The surface covered by the binder in this tutorial runs from a helix through the following loop of the target, a DUF3168 domain-containing protein. The binder is a nanobody (VHH), with three variable loops, CDR1 to CDR3.

Target sequence: MNLSDVSGIVYNRVLANLPVEITPDRFVIASGGLPDDTTEKPGLILTHNPGPWAITTLGGEGVCRRRLRTGNVFLQVRTPAQYGMDTLSIDIADRLARLFEGIWQDRPLIYTDVDVRYQGRDNSWFLTNTVITYEFEEIY

Starting nanobody: EVQLVESGGGLVQTGDSLRLSCAASGSLASATVTAWFRQAPGKQRELVARVFPSGETGYADFAKVRFTISRDTAKQTVYLQMSSLRPEDTAVYYCAVFIGAAQYWGQGTQVTVSS

The two are predicted to dock like this:
Amino acid sequence: MNLSDVSGIVYNRVLANLPVEITPDRFVIASGGLPDDTTEKPGLILTHNPGPWAITTLGGEGVCRRRLRTGNVFLQVRTPAQYGMDTLSIDIADRLARLFEGIWQDRPLIYTDVDVRYQGRDNSWFLTNTVITYEFEEIY
Amino acid sequence: EVQLVESGGGLVQTGDSLRLSCAASGSLASATVTAWFRQAPGKQRELVARVFPSGETGYADFAKVRFTISRDTAKQTVYLQMSSLRPEDTAVYYCAVFIGAAQYWGQGTQVTVSS
């Protein structure tokens, strides 16, 4: 398993359990924005923020075949603000967080924490992030 | 890669039933979501129905009672059974398959419901 696999693994887990409000064509991995040009439908954007790594063997030599990779995946829920319902973005993000509760759900990828962070209004959208903290051992 | 070809569209009367088919050139078993979408003239494309690997289905509100999505992974085919058709169901219907972040779309099939 490589660091570049993380986004795909998380994307697949969310897609297979996608909340009813998010249609599959409005769930995208980072940078391009939503594939639809309307602001009347909810959307979901996955962003991967890799973190530092650490050697998994303490007291050994500085070169081992194993290291612990960590980082965050952000699931940004966007719901239309024109209907005055910021609680929908929070509710969707909370339901997404439940997909990442527990240990060893997508081995070798381990989810170590999950949090819901309301971001407020950005122009036409209420924004709430589900923030997933992960780790995995990498053989190098 | 998956290629998708819809068929079964046409001109029907209000109240009729119609079954759409979507033939896939690849394995539907590898799909994370298989779905039908529709686009009426001058409107944005909208989800009609979707099916997950578990077999669990989801429907748009307008489709919950009248439409049924199913798939036959042995035949590499996904279906949309439509009943009690209305003029507002007139649209181009698209089959879509989602494999991870990859999306595959058919060319669409026209459904026209006359009063």
């Amino acid at each position: 398993m490589n660091l570049s696999d993380v986004s795909g693994i998380v994307y697949n887990r969310v897609l297979a359990n996608l909340p009813v409000e998010i249609t599959p064509d409005r769930f995208v991995i980072a940078s391009g924005g939503l594939p639809d040009d309307t602001t009347e439908k909810p959307g979901l954007i996955l962003t991967h923020n890799p973190g530092p790594w650490a050697i998994t063997t303490l007291g050994g030599e500085g070169v081992c075949r194993r290291r612990l990779r960590t980082g965050n995946v952000f699931l940004q829920v966007r719901t239309p603000a024109q209907y005055g319902m910021d609680t929908l973005s929070i509710d969707i993000a909370d339901r997404l967080a439940r997909l990442f509760e527990g240990i060893w759900q997508d081995r070798p990828l381990i989810y170590t924490d999950v949090d819901v962070r309301y971001q407020g209004r950005d122009n036409s959208w209420f924004l709430t992030n589900t923030v997933i903290t992960y780790e995995f051992e990498e053989i190098y | 890669e998956v290629q998708l070809v819809e068929s079964g569209g046409g001109l029907v009367q209000t109240g009729d039933s119609l079954r759409l088919s979507c033939a896939a050139s690849g394995s539907l078993a590898s799909a994370t979501v298989t779905a039908w979408f529709r686009q009426a003239p001058g409107k944005q494309r909208e989800l009609v129905a979707r099916v997950f690997p578990s077999g669990e289905t989801g429907y748009a509100d307008f489709a919950k009672v009248r439409f049924t999505i199913s798939r036959d992974t042995a035949k590499q085919t996904v279906y949309l059974q439509m009943s009690s058709l209305r003029p507002e169901d007139t649209a181009v219907y698209y089959c879509a398959v989602f494999i991870g972040a990859a999306q595959y779309w058919g060319q669409g099939t026209q459904v026209t419901v006359s009063s």

Residues are numbered sequentially along each chain, not by an antibody scheme. On the target, the helix supplies Y11, N12, L15, A16 and N17, and the loop includes L18, P19, V20, T23, P24 and D25, with I29, D36 and K41 also at the site.

Nothing here is measured: the structures are predicted, and each mutation's effect is inferred from how a model scores the interface. Every variant is compared with the baseline, the best design so far. The starting nanobody has no reliable placement on the target, so its contacts are unknown.

## Variant 1: F52→Y

Binder F52, in CDR2, has no known partner. Does adding a hydroxyl to its ring matter?

Result: The two designs are about level by the score, and the baseline stays. The placement remains uncertain.

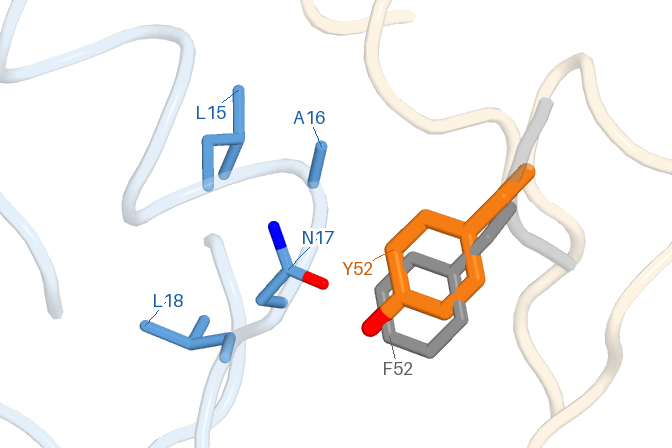
F52→Y with target L15 to L18, the old side chain in gray, the new in orange and target residues in blue. The close-ups each come from a single predicted structure, whose polar contacts are dashed; some don't hold up in repeat predictions, and the text doesn't count them.

## Variant 2: R50→W

Binder R50, also in CDR2, is flexible and positively charged, with contacts as yet undefined. How does a large aromatic ring fare in its place?

Result: The variant is inferior by the score. Without a dependable pose, no contact can explain why.

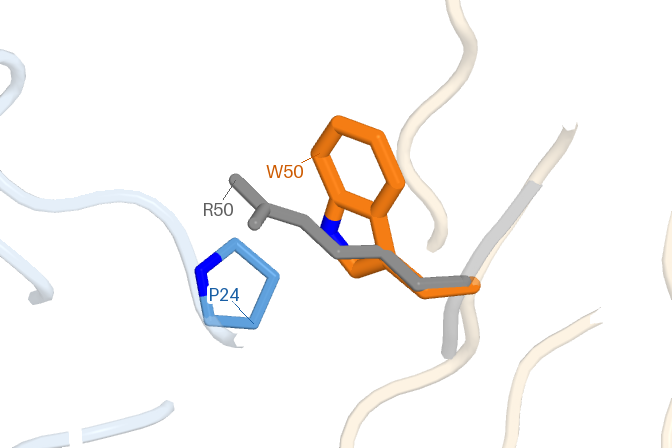
R50→W with target P24, the old binder laid onto the new pose.

## Variant 3: F98→S

Binder F98 lies in CDR3, its partners likewise unknown. What happens when its ring gives way to a small, polar serine?

Result: Binding is predicted to diminish. The pose is still unsettled, though the loss of nonpolar surface is a possible cause.

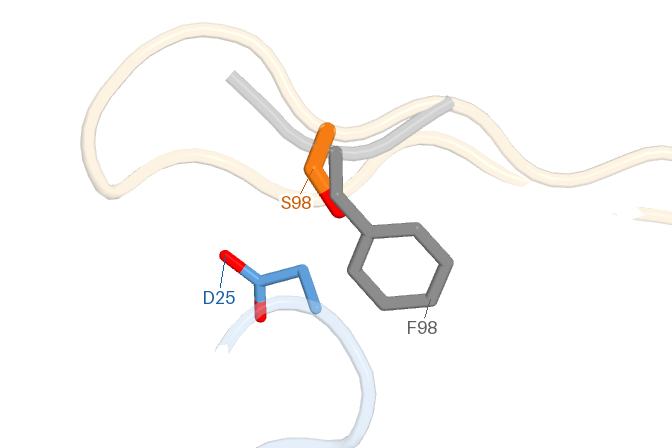
F98→S with target D25, the old binder laid onto the new pose.

## Variant 4: F98→V

Valine is nonpolar like binder F98, but short and branched. Can it stand in for the ring?

Result: By the score, valine is inferior, and no clear pose emerges. Nonpolar character alone seems insufficient.

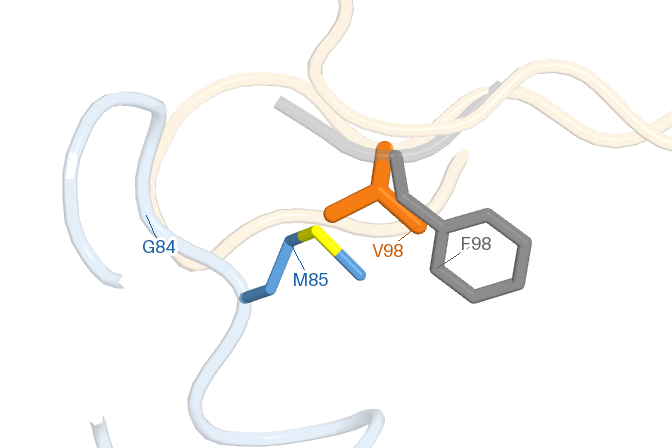
F98→V with target G84 and M85, the old binder laid onto the new pose.

## Variant 5: F98→Y

Tyrosine keeps the ring of binder F98 and adds a hydroxyl at its tip. How does that compare?

Result: This mutation is predicted to diminish binding. The polar tip may be unwelcome, but there is no trustworthy pose in which to check.

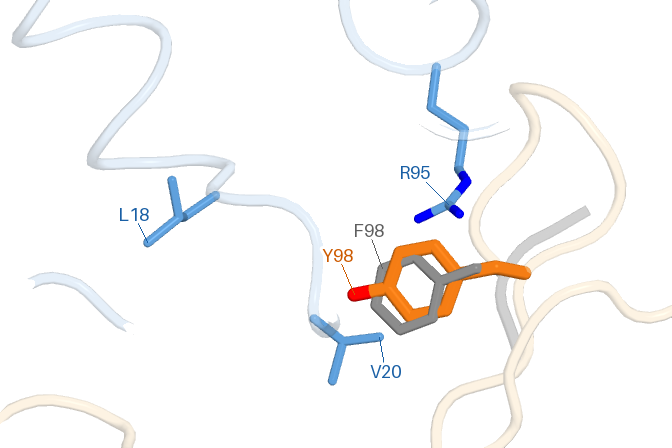
F98→Y with target L18, V20 and R95, the old binder laid onto the new pose.

## Variant 6: G100→H

Binder G100, in CDR3, has no side chain and no established contact. What does a histidine ring do here?

Result: The variant comes out inferior by the score. Its placement is too uncertain to give a reason.

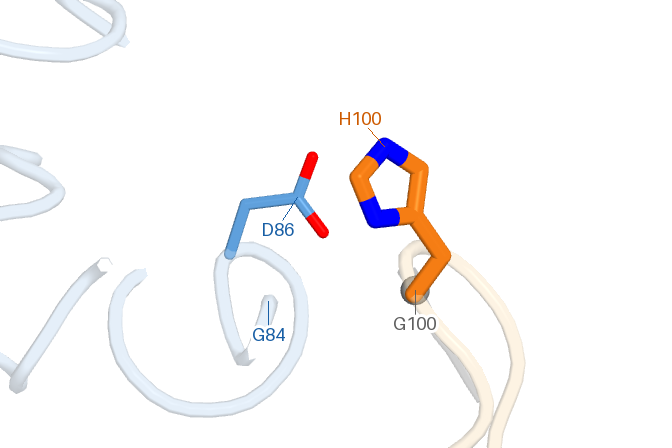
G100→H with target G84 and D86, the old binder laid onto the new pose.

## Variant 7: R50→D

Aspartate shortens binder R50, still without known partners, and reverses its charge. Which does the model prefer?

Result: Arginine, since the mutation is predicted to diminish binding. Neither design has a firm pose, so the effects of charge and length are unexplained.

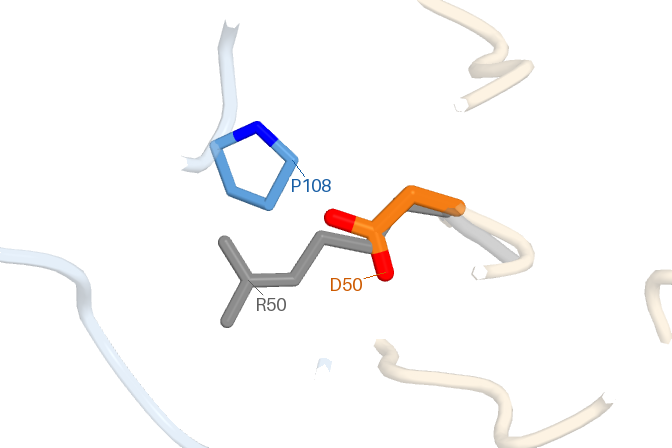
R50→D with target P108, the old binder laid onto the new pose.

## Variant 8: F52→G

Glycine removes the side chain of binder F52, whose contacts are undefined, and frees the CDR2 backbone. What follows?

Result: The variant is superior by the score, and G52 is carried forward in the new baseline. The nanobody now takes a definite position, although G52 itself makes no consistent contact with the target. The ring may have been obstructing this arrangement.

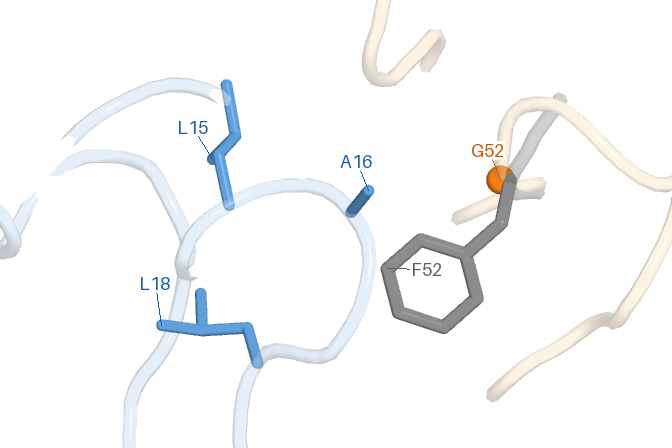
F52→G with target L15, A16 and L18.

## Variant 9: V33→R

Binder V33, in CDR1, rests against target L15 and P24. How does a long, charged arginine suit that spot?

Result: Predicted binding diminishes sharply, and the pose becomes unreliable. Leucine and proline side chains offer no partner for a charge, so arginine is probably too polar here, and perhaps too large.

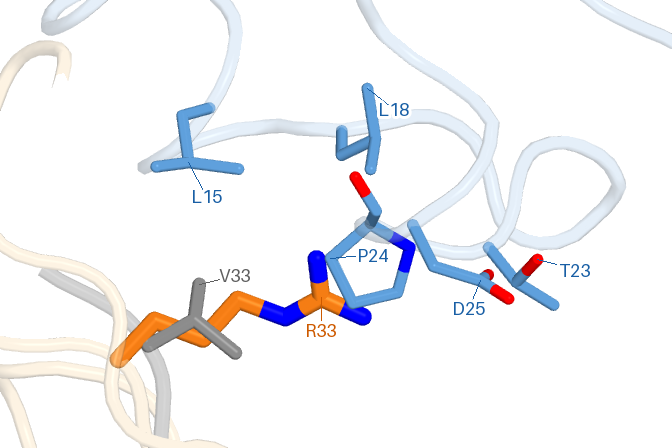
V33→R with target L15, L18 and T23 to D25, the variant laid onto the earlier pose.

## Variant 10: F98→L

In the current baseline, binder F98 lies against target P24 and D25. Can leucine, nonpolar but without a ring, do the same job?

Result: The variant is far inferior by the score and has no dependable placement. Aromatic faces often pack well against proline, and leucine probably lacks the breadth to cover P24.

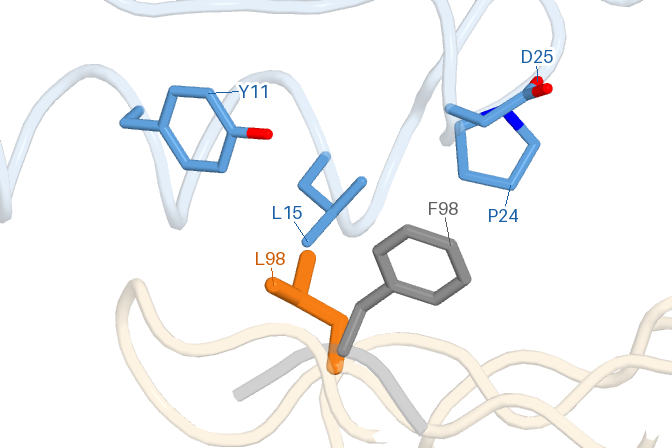
F98→L with target Y11, L15, P24 and D25, the variant laid onto the earlier pose.

## Variant 11: R50→T

Binder R50 hydrogen-bonds to the backbone of target L18 and I22. What if threonine, shorter and carrying a hydroxyl, takes over?

Result: Binding is predicted to diminish greatly, and the model no longer settles on a pose. Arginine can donate hydrogen bonds to several backbone carbonyls at once, which threonine probably cannot reach.

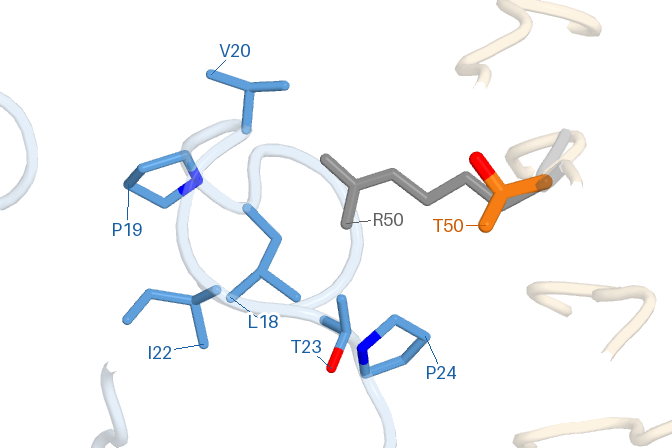
R50→T with target L18 to V20 and I22 to P24, the variant laid onto the earlier pose.

## Variant 12: F98→W

Tryptophan puts a double ring where binder F98 meets target P24 and D25. How does the site respond?

Result: The mutation is predicted to boost binding, and W98 joins G52 in the baseline. It keeps both contacts and adds target L15, although a backbone hydrogen bond between binder R45 and target K41 is lost. The wider nonpolar face probably helps by bridging helix and loop, which smaller residues or tyrosine's polar tip would do less well.

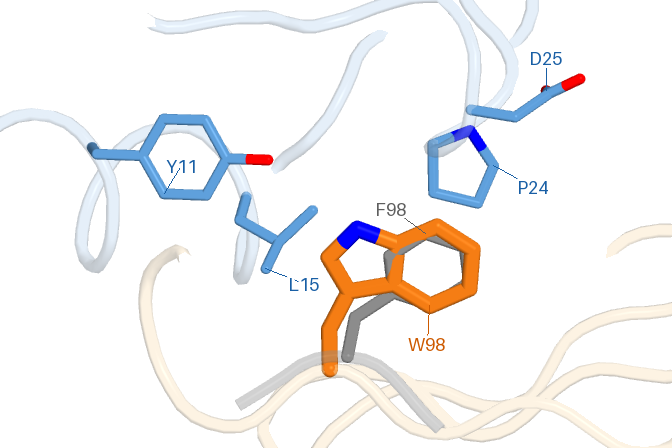
F98→W with target Y11, L15, P24 and D25.

## Variant 13: R50→G

Binder R50 now hydrogen-bonds to the backbone of target L18, P19 and I22, and also leans on L18. What is the effect of removing its side chain?

Result: By the score, the variant is far inferior, and its placement is uncertain. Glycine has no side chain to supply these interactions, which appear to anchor CDR2 to the target loop.

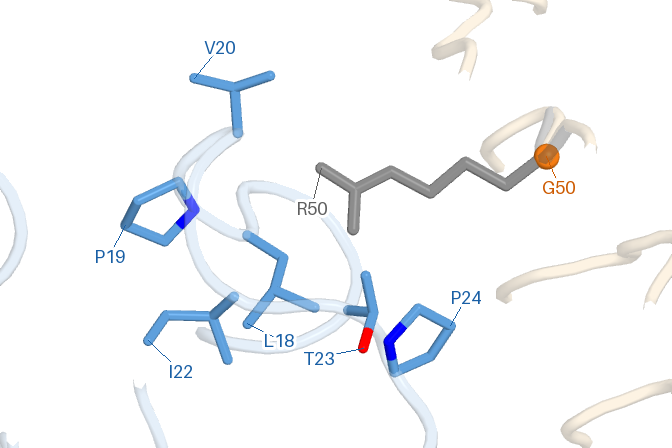
R50→G with target L18 to V20 and I22 to P24, the variant laid onto the earlier pose.

## Variant 14: V33→M

Binder V33 still touches target L15 and P24. Does a longer, flexible methionine make a difference?

Result: Predicted binding is essentially unchanged, so the baseline keeps valine. M33 touches the same two residues. The position seems to tolerate extra length in a nonpolar side chain without gaining from it.

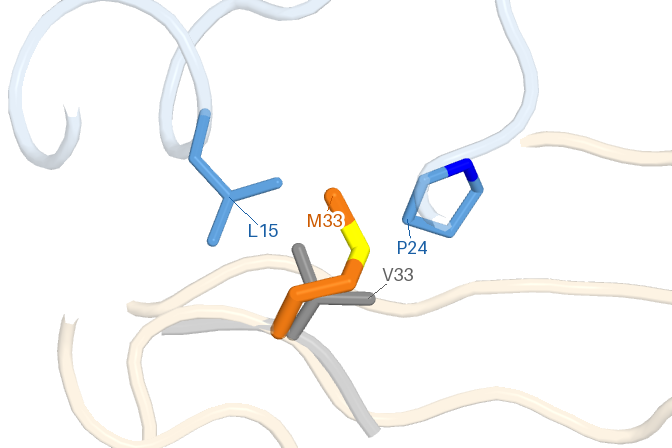
V33→M with target L15 and P24.

## Variant 15: R50→Y

Tyrosine offers a ring and a hydroxyl where binder R50 engages target L18, P19 and I22. Can it play the same part?

Result: The variant is far inferior by the score, with no reliable pose. One hydroxyl on a rigid ring probably cannot reproduce arginine's spread of hydrogen bonds.

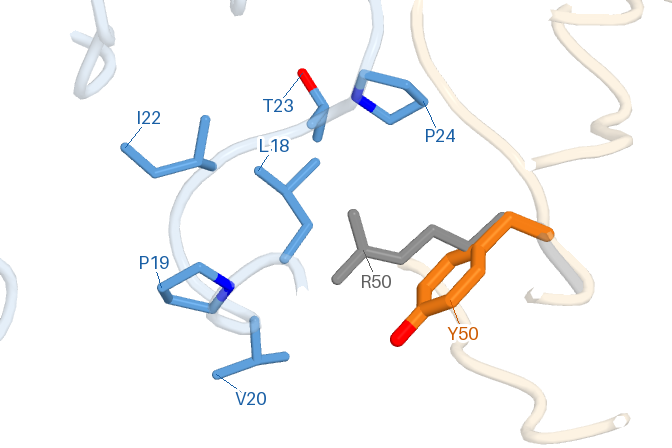
R50→Y with target L18 to V20 and I22 to P24, the variant laid onto the earlier pose.

## Variant 16: R50→N

Asparagine has an amide that can donate hydrogen bonds, as binder R50 does to the target loop's backbone. How does it compare?

Result: The mutation is predicted to diminish binding steeply, and the pose is again in doubt. Together with the other replacements, this suggests that arginine's length, charge and multiple donors work in combination.

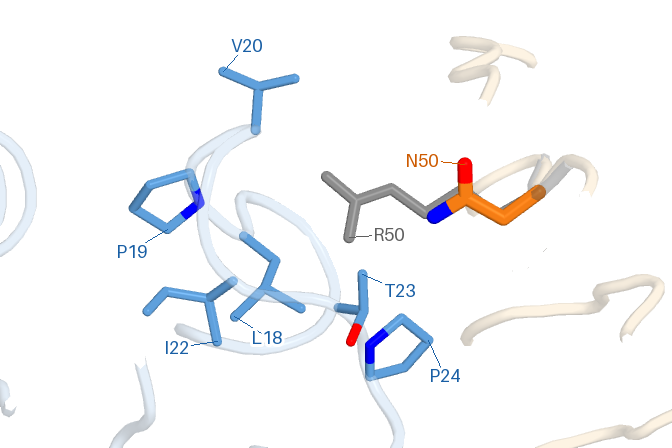
R50→N with target L18 to V20 and I22 to P24, the variant laid onto the earlier pose.

## Variant 17: G100→P

Binder G100 only grazes target Y11, N12 and L15. What comes of stiffening CDR3 with a proline there?

Result: Proline is inferior by the score. P100 presses against target N12, but neighbouring binder A101 loses its contact with target Y11. Since histidine also fared worse, the loop may need glycine's small size or flexibility to lie along the helix.

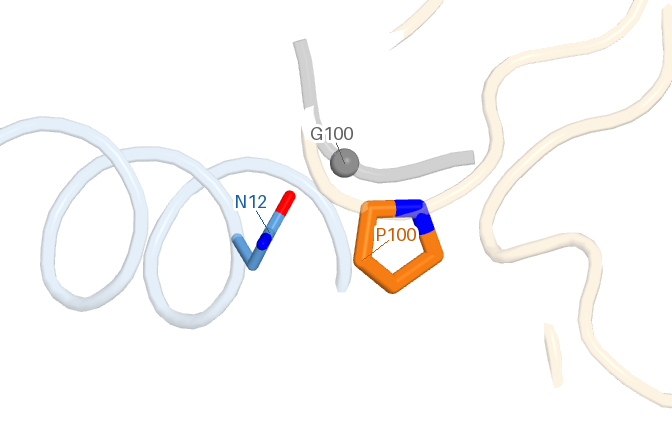
G100→P with target N12.

## Variant 18: G52→L

Binder G52 has no lasting contact with the target. What happens when it gains a branched, nonpolar leucine side chain?

Result: The variant is far superior by the score and becomes the baseline. L52 packs against target N17, while binder R50 gives up its hydrogen bond to the backbone of target I22. Leucine plausibly fills space that glycine leaves empty at the helix end, where the rigid rings of phenylalanine and tyrosine may fit poorly. Those rings were tried only before W98 was present, so that comparison is indirect.

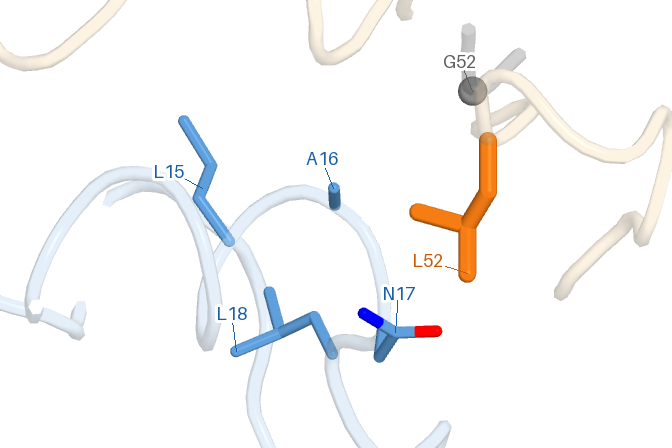
G52→L with target L15 to L18.

## What the target wants

The best design differs from the start by F52→L and F98→W. It is far superior by the score, and its interface is predicted with confidence.

Its sequence: EVQLVESGGGLVQTGDSLRLSCAASGSLASATVTAWFRQAPGKQRELVARVLPSGETGYADFAKVRFTISRDTAKQTVYLQMSSLRPEDTAVYYCAVWIGAAQYWGQGTQVTVSS

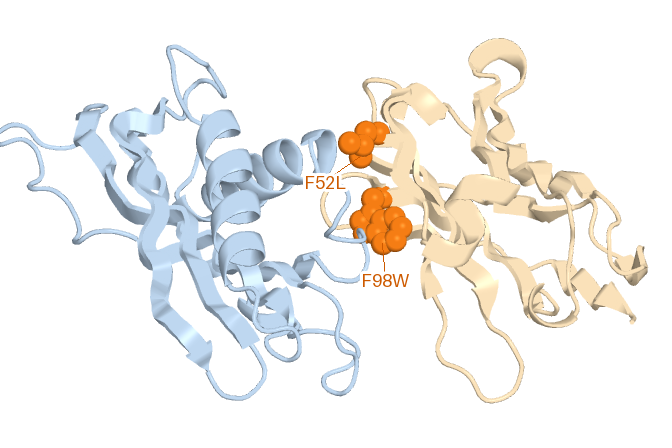
The whole final complex, with the target in pale blue, the binder in pale orange and the side chains that differ from the start as orange spheres.

The predictions favor nonpolar cover over target L15 and P24. Binder position 98 does best with tryptophan, which spans both and also touches target D25. Position 33 meets the same pair and accepts valine or methionine.

In CDR2, they favor arginine at position 50, which in the best design hydrogen-bonds to the backbone of target L18, and leucine at position 52, against target N17. In CDR3, glycine is preferred at position 100, beside the contact between binder A101 and target Y11.

Other contacts complete the modelled interface, though no variant tests them. Binder T32 meets target L15 and A16, binder P53 meets target A16, and the framework residues F37 and L47 meet target D25 and T23, respectively.

The predictions argue against replacing R50, placing arginine at 33, using smaller residues or tyrosine at 98, putting histidine or proline at 100, and, less directly, keeping phenylalanine or tyrosine at 52.